The site on this target, an ABM domain-containing protein from Ceratobasidiaceae, mixes greasy side chains with acids and bases across helix, loop and strand. How can a nanobody cover the nonpolar parts without leaving polar groups short of partners?

Target: MSNRYIVYITLTPKSSELLEDVRQVMLNTREMFLGLQGSISHDVGVTDGKVHVIETYESAADAERFEKIPEHDEMIQKLLPIVTPDIAVVKLSTVGASR

Starting nanobody: QVQLVESGGGLVQPGGSLRLSCVASGFSSNWLTMNWFRQAPGKEREFVAGVYRPGGIPYYADSVKGRFTVSRDDAKNTVYLQMNSLKPEDTGVYYCKRNEENLRPDLWGQGTQVTVSS

Predicted complex (target, then binder):
């Protein structure tokens, strides 16, 4: 049994007209994310004019590794022109494995 | 305790240059965005420039693009703002800001005054 590691990101588009663009950047990233070692799931949702992303990993080390690869930098470069710079991040380990 | 300390402000003539530094002490989490904001008298704080930690990707307000350069030295926990071709409209108190994680309030420095006038 192992606890999972979650990274929850909230992205605020620079304007309401950019909401779909922000959502598409995150959806287009999903295939690459799910190919990573230690990735479990990548969930994208929209509420209150913001894009919410829940990344689930087997461990904190897997999340840390993703933050350092070039594909992550490419994703960030696509986001920076269209989101506000105050990207909100919550990181946590689960209590008791559900799957 | 984490603190942000800005330095390098001063009085400079239009067209001049200044280099600001922001040093983080009392280190905590390491994968956080560091940003520069400024506040002119009677105005709200406005974003100036920032750098995303994982690769050092810089980001600029349109009003400073091409004139200001942001960089970070993660080994020294320091972010720099190189300001060239300064204009009177760049006058204000410059703050560094570190976005926190897990719903903690973001951290702000005390600010450093930049005055651009002849």
């Amino acid at each position: 049994m192992s606890n999972r590691y979650i990274v929850y990101i909230t992205l605020t588009p620079k304007s309401s007209e950019l909401l779909e663009d922000v959502r598409q950047v995150m959806l287009n990233t999903r295939e690459m994310f799910l190919g990573l070692q230690g990735s479990i799931s990548h969930d994208v949702g929209v509420t209150d004019g913001k894009v919410h992303v829940i990344e689930t990993y087997e461990s904190a080390a897997d999340a840390e590794r993703f933050e350092k690869i070039p594909e992550h930098d490419e994703m960030i470069q696509k986001l920076l022109p269209i989101v506000t710079p105050d990207i909100a991040v919550v990181k946590l380990s689960t209590v008791g494995a559900s799957r | 305790q984490v603190q942000l300390v800005e330095s390098g402000g001063g009085l400079v003539q239009p067209g001049g240059s200044l280099r600001l530094s922001c040093v983080a002490s009392g280190f905590s989490s390491n994968w956080l965005t560091m940003n520069w904001f400024r506040q002119a008298p009677g105005k709200e704080r406005e974003f100036v420039a920032g750098v995303y930690r994982p690769g050092g990707i810089p980001y600029y307000a349109d009003s400073v693009k091409g004139r200001f350069t942001v960089s970070r030295d993660d080994a020294k926990n320091t972010v720099y703002l190189q300001m060239n071709s300064l204009k009177p409209e760049d006058t204000g108190v410059y703050y560094c800001k570190r976005n926190e994680e897990n719903l903690r309030p973001d951290l702000w420095g005390q600010g450093t005054q930049v005055t651009v006038s002849s």

Numbering runs sequentially along each chain, not by an antibody scheme. Every structure and binding outcome here is computed, and none is measured. Each mutant is built on and compared with the baseline, the best design so far.

## N99F

Problem: The binder's N99, in CDR3, hydrogen-bonds to the backbone of target P85. Does N99F improve predicted binding?

Solution: No, it is a large regression, with no reliable pose. The ring is probably too bulky beside this target loop.

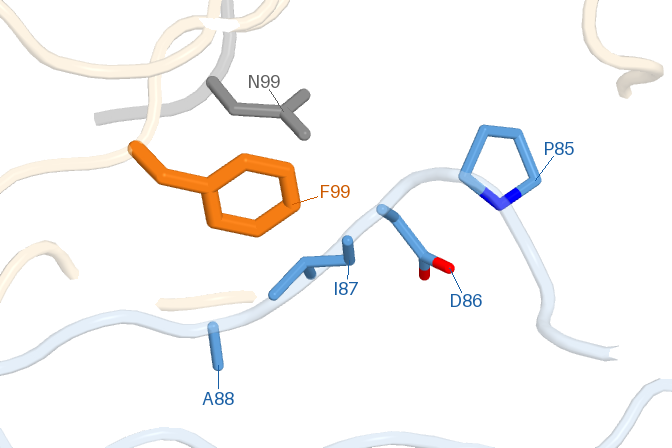
N99F near target P85, D86, I87 and A88, with the old side chain gray, the new one orange and target residues blue. Each close-up shows one of several predicted models, with close polar atoms joined by dashes; the text counts only contacts that most of the models share.

## P54R

Problem: The binder's P54, in CDR2, has no lasting target contact. Is P54R bad news for binding?

Solution: No, predicted binding rises, and P54R joins the baseline. R54 and neighboring R53 both form salt bridges with target E67, which binder W31 stops touching. R54 also rests against target K68. The new ion pairs apparently outweigh placing positive charges near target K68 and K91.

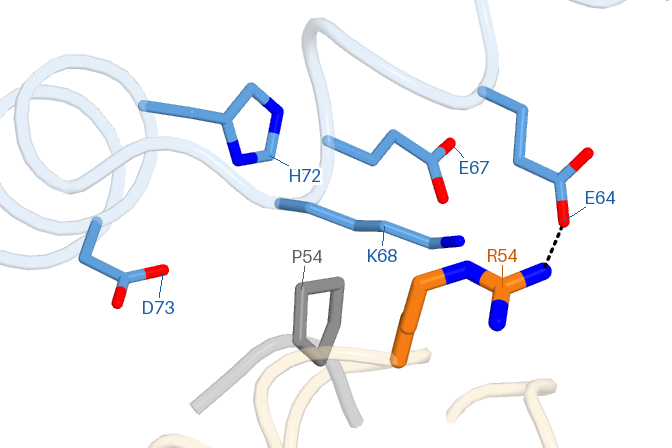
P54R near target E67 and K68.

## Y59F

Problem: The binder's Y59, in CDR2, lies against target L80 and P85. True or false: Y59F costs some binding.

Solution: True, the prediction is weaker. F59 keeps both contacts, so they do not explain the loss, although binder R53 gives up its bridge to target E67.

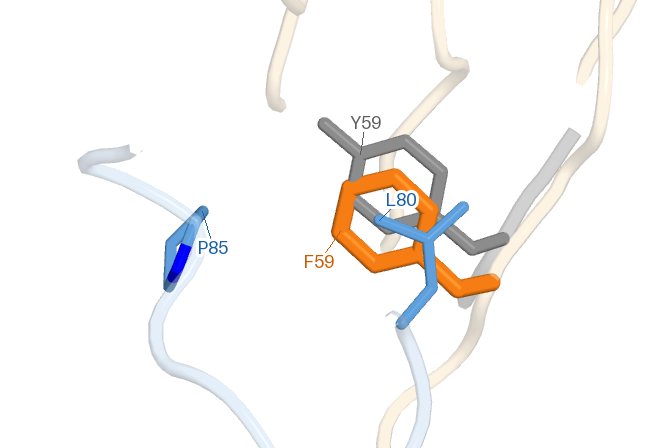
Y59F near target L80 and P85.

## Y52I

Problem: The binder's Y52, in CDR2, covers target I76, L80 and I87. What does Y52I do to the interaction?

Solution: It is predicted to loosen it greatly, leaving no dependable pose. Isoleucine probably cannot span this nonpolar patch as a ring does.

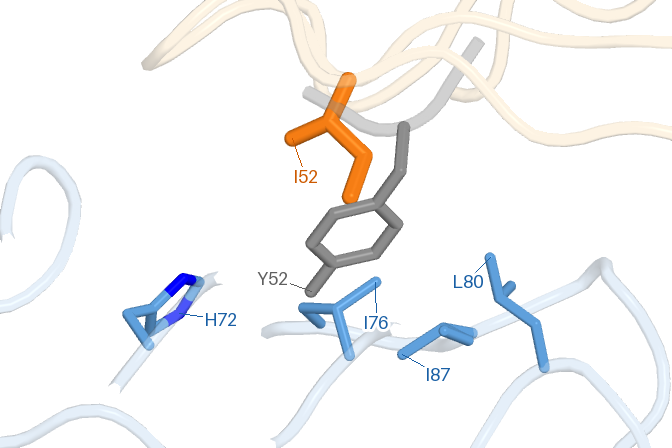
Y52I near target I76, L80 and I87.

## R54Y

Problem: The binder's R54 pairs with target E67 and leans on K68. How does R54Y change affinity?

Solution: It lowers predicted affinity. Y54 touches target E67 and hydrogen-bonds to K91, but both arginine bridges to E67 disappear. Neutral contacts seem a poor exchange.

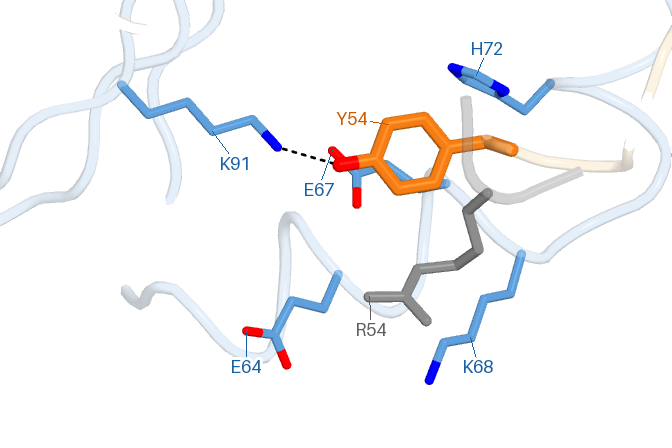
R54Y near target E67, K68 and K91.

## R54N

Problem: Consider again the salt bridge from binder R54 to target E67. Is R54N an improvement?

Solution: No, predicted binding declines. N54 hydrogen-bonds to E67, but a short, neutral amide probably complements this acidic spot less well.

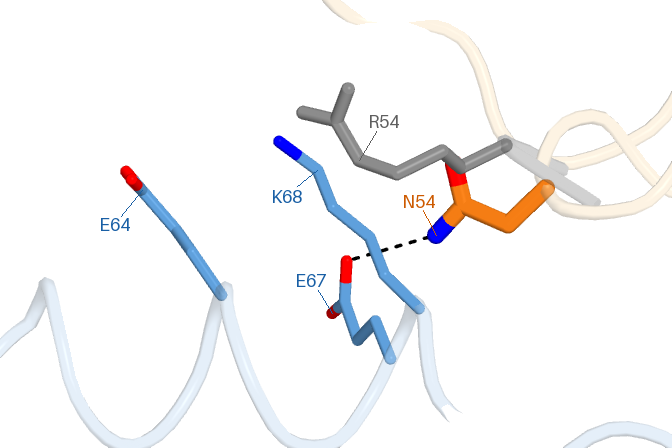
R54N near target E64, E67 and K68.

## L103G

Problem: The binder's L103, in CDR3, sits against V90 on a target strand. Does L103G hurt binding?

Solution: Yes, severely in the prediction, and no credible pose emerges. Glycine removes the nonpolar contact and may also slacken the loop.

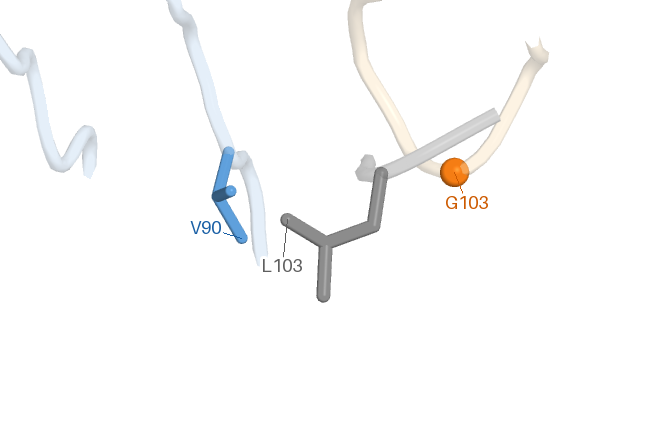
L103G, overlaid on the earlier design's pose, near target V90.

## N35W

Problem: The binder's N35, in CDR1, only grazes target P85. True or false: N35W weakens binding.

Solution: True, by a wide predicted margin. W35 merely brushes target L80 and P85, the pose shifts, and binder R53 trades target E67 for D73. The indole probably needs more room than exists here.

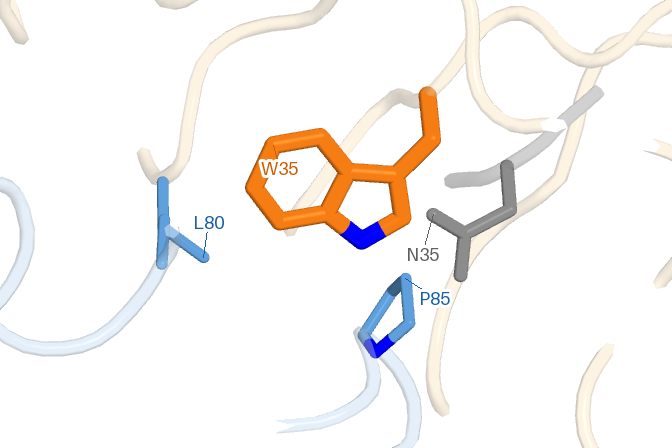
N35W near target L80 and P85.

## Y59P

Problem: The ring of binder Y59 meets target L80 and P85. What does Y59P do to the interaction?

Solution: The modelled interaction loosens sharply. P59 touches only L80, the pose moves, and binder I57 loses target D73 and I76. Proline has little reach and may distort the backbone.

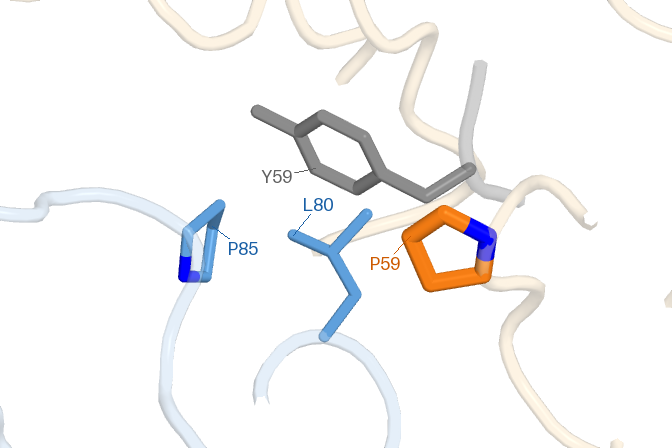
Y59P near target L80 and P85.

## N99Q

Problem: The amide of binder N99 bonds to the target backbone at P85. How does N99Q affect affinity?

Solution: Expected affinity falls steeply, with no trustworthy pose. The amide remains, so the extra length is the likely trouble.

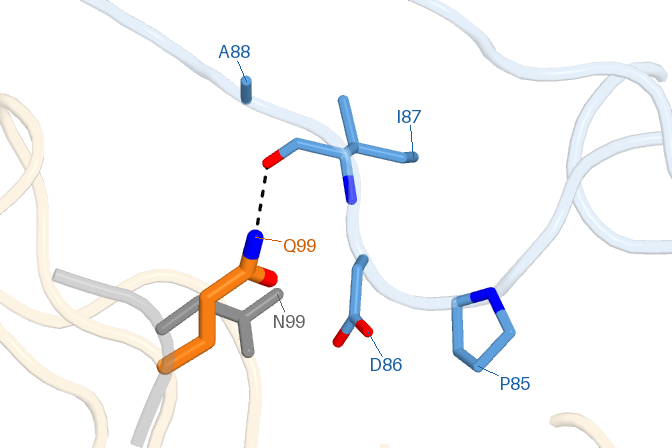
N99Q near target P85, D86 and I87.

## N35F

Problem: Binder N35 makes only glancing contact with target P85. Does N35F make a better binder?

Solution: No, it is predicted to be much worse. F35 settles against P85, but binder N99 loses its hydrogen bond there, and binder Y52 and I57 lose target L80 and I76, respectively. The ring seems to disturb more than it adds.

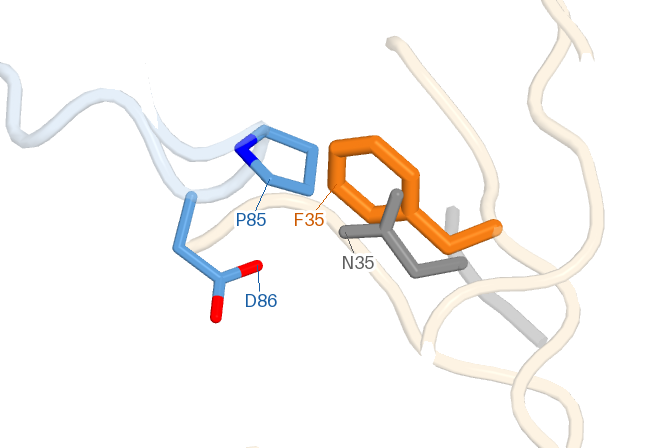
N35F near target P85 and D86.

## N99L

Problem: Binder N99 offers a hydrogen bond to target P85's backbone. Is N99L bad for binding?

Solution: Yes, predicted binding suffers badly. L99 contacts target I87 instead, while binder Y52 slips off target L80. Leucine's shape may suit this space poorly.

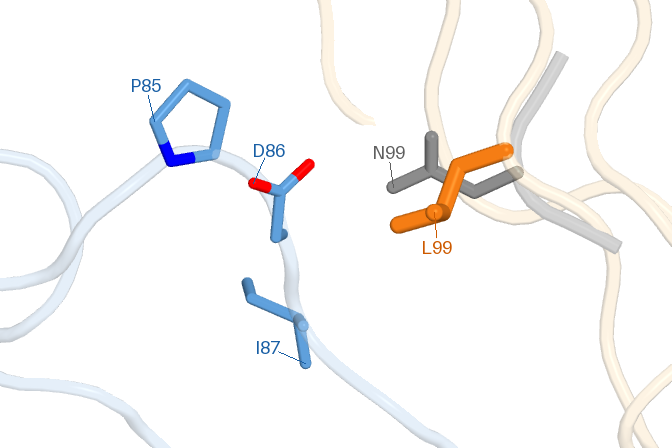
N99L near target P85, D86 and I87.

## I57R

Problem: The binder's I57, in CDR2, nestles against helical target residues D73, I76, Q77 and L80. True or false: I57R sacrifices binding.

Solution: True, and the computed loss is large. R57 gains a salt bridge and a hydrogen bond to D73 and keeps Q77, but abandons I76 and L80. Nonpolar coverage appears to matter more here.

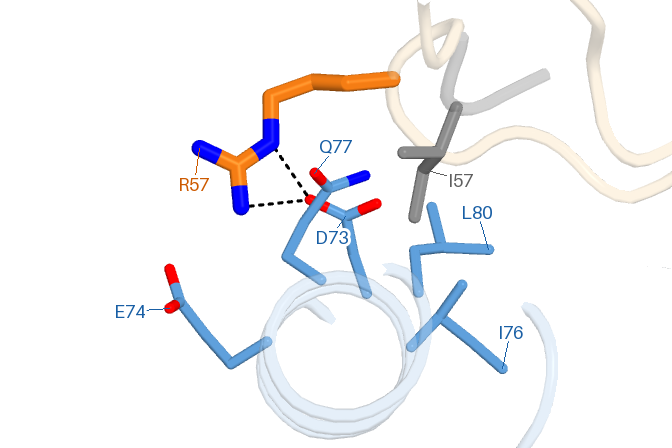
I57R near target D73, I76, Q77 and L80.

## L103V

Problem: Binder L103 touches target V90. What does L103V do to the interaction?

Solution: It loosens the predicted interaction substantially. V103 holds no stable target contact, suggesting that valine, one carbon shorter, cannot reach.

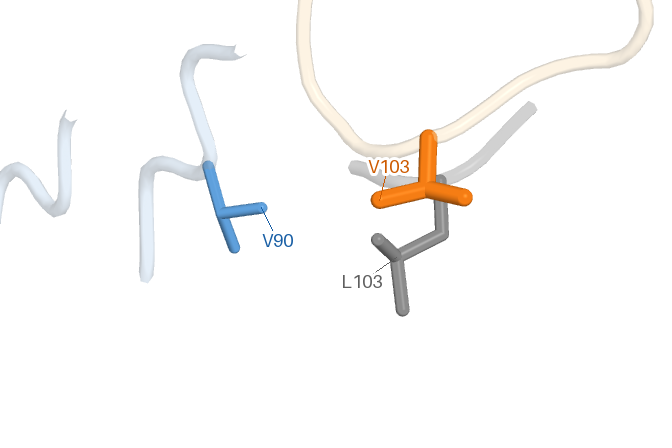
L103V near target V90.

## Y52L

Problem: Binder Y52 spans target I76, L80 and I87. How does Y52L change affinity?

Solution: Predicted affinity drops heavily, and no convincing pose is found. As with isoleucine, being hydrophobic seems insufficient without tyrosine's broad ring.

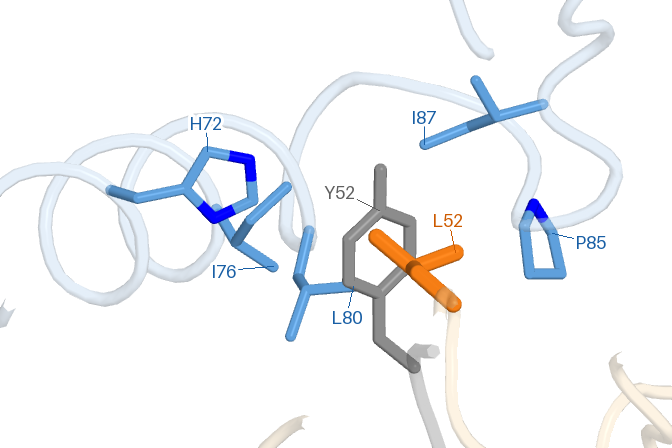
Y52L near target I76, L80 and I87.

## N35Y

Problem: Binder N35 lies just within reach of target P85. Does N35Y improve binding?

Solution: No, it is a predicted regression. Y35 contacts P85 and hydrogen-bonds to its backbone and to target D86, while binder N99 loses its own bond. The hydroxyl may partly offset the ring's bulk, since the loss is milder than with the other aromatics.

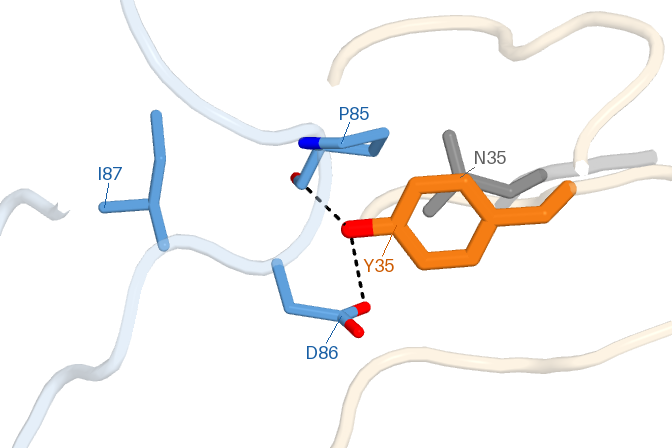
N35Y near target P85, D86 and I87.

## N99V

Problem: Binder N99 has its hydrogen bond to the backbone of target P85. Is N99V bad news for binding?

Solution: No, predicted binding rises, and N99V joins the baseline. V99 rests against target D86, and binder N35 gains a hydrogen bond to that acid. The old bond proves dispensable in the model, and compact valine probably fits where longer side chains do not.

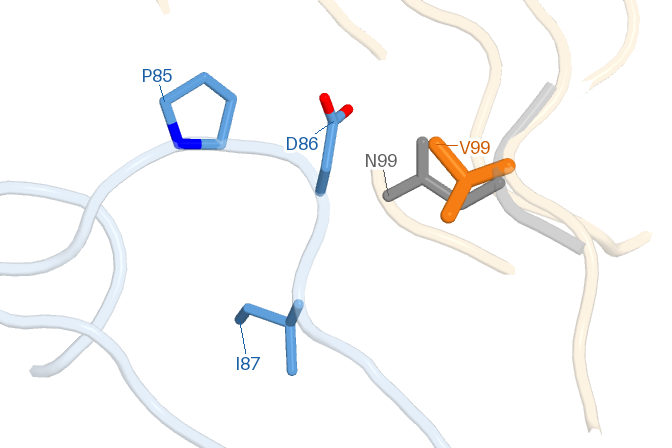
N99V near target P85, D86 and I87.

## What the target asks for

The best design carries P54R/N99V. It is predicted to bind far better than the start, with moderate confidence in the modelled interface.

Final nanobody: QVQLVESGGGLVQPGGSLRLSCVASGFSSNWLTMNWFRQAPGKEREFVAGVYRRGGIPYYADSVKGRFTVSRDDAKNTVYLQMNSLKPEDTGVYYCKRVEENLRPDLWGQGTQVTVSS

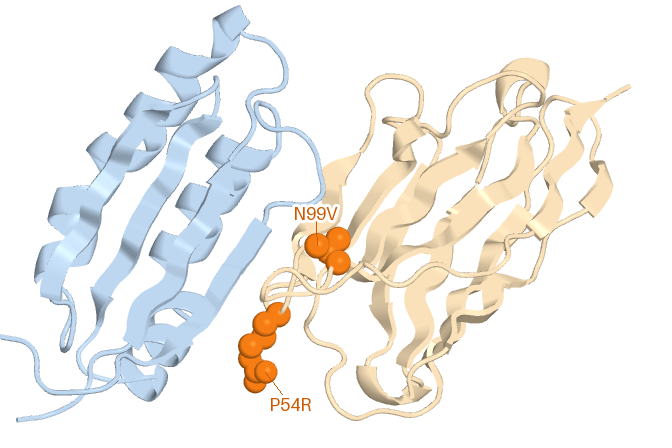
The final complex, with the target pale blue, the binder pale orange and side chains changed from the start as orange spheres.

The predictions favor broad nonpolar coverage of target I76, L80, P85 and I87, supplied by tyrosines at binder positions 52 and 59, isoleucine at 57 and framework F47. Target V90 calls for leucine's reach at binder position 103.

Charge belongs around that patch. Arginine is preferred at binder position 54, although in the final model it rests on target K68 and R53 makes the bridge to E67. Binder K97 pairs with target D86, binder E101 pairs with target K91, and binder N102 hydrogen-bonds to the target backbone at V89 and K91; these binder positions go untested.

Beside target D86, the predictions favor compact residues, with asparagine at binder position 35 and valine at 99. They argue against rings at 35, longer side chains at 99, trimming 52, 59 or 103, and trading the nonpolar contacts of 57 for a salt bridge.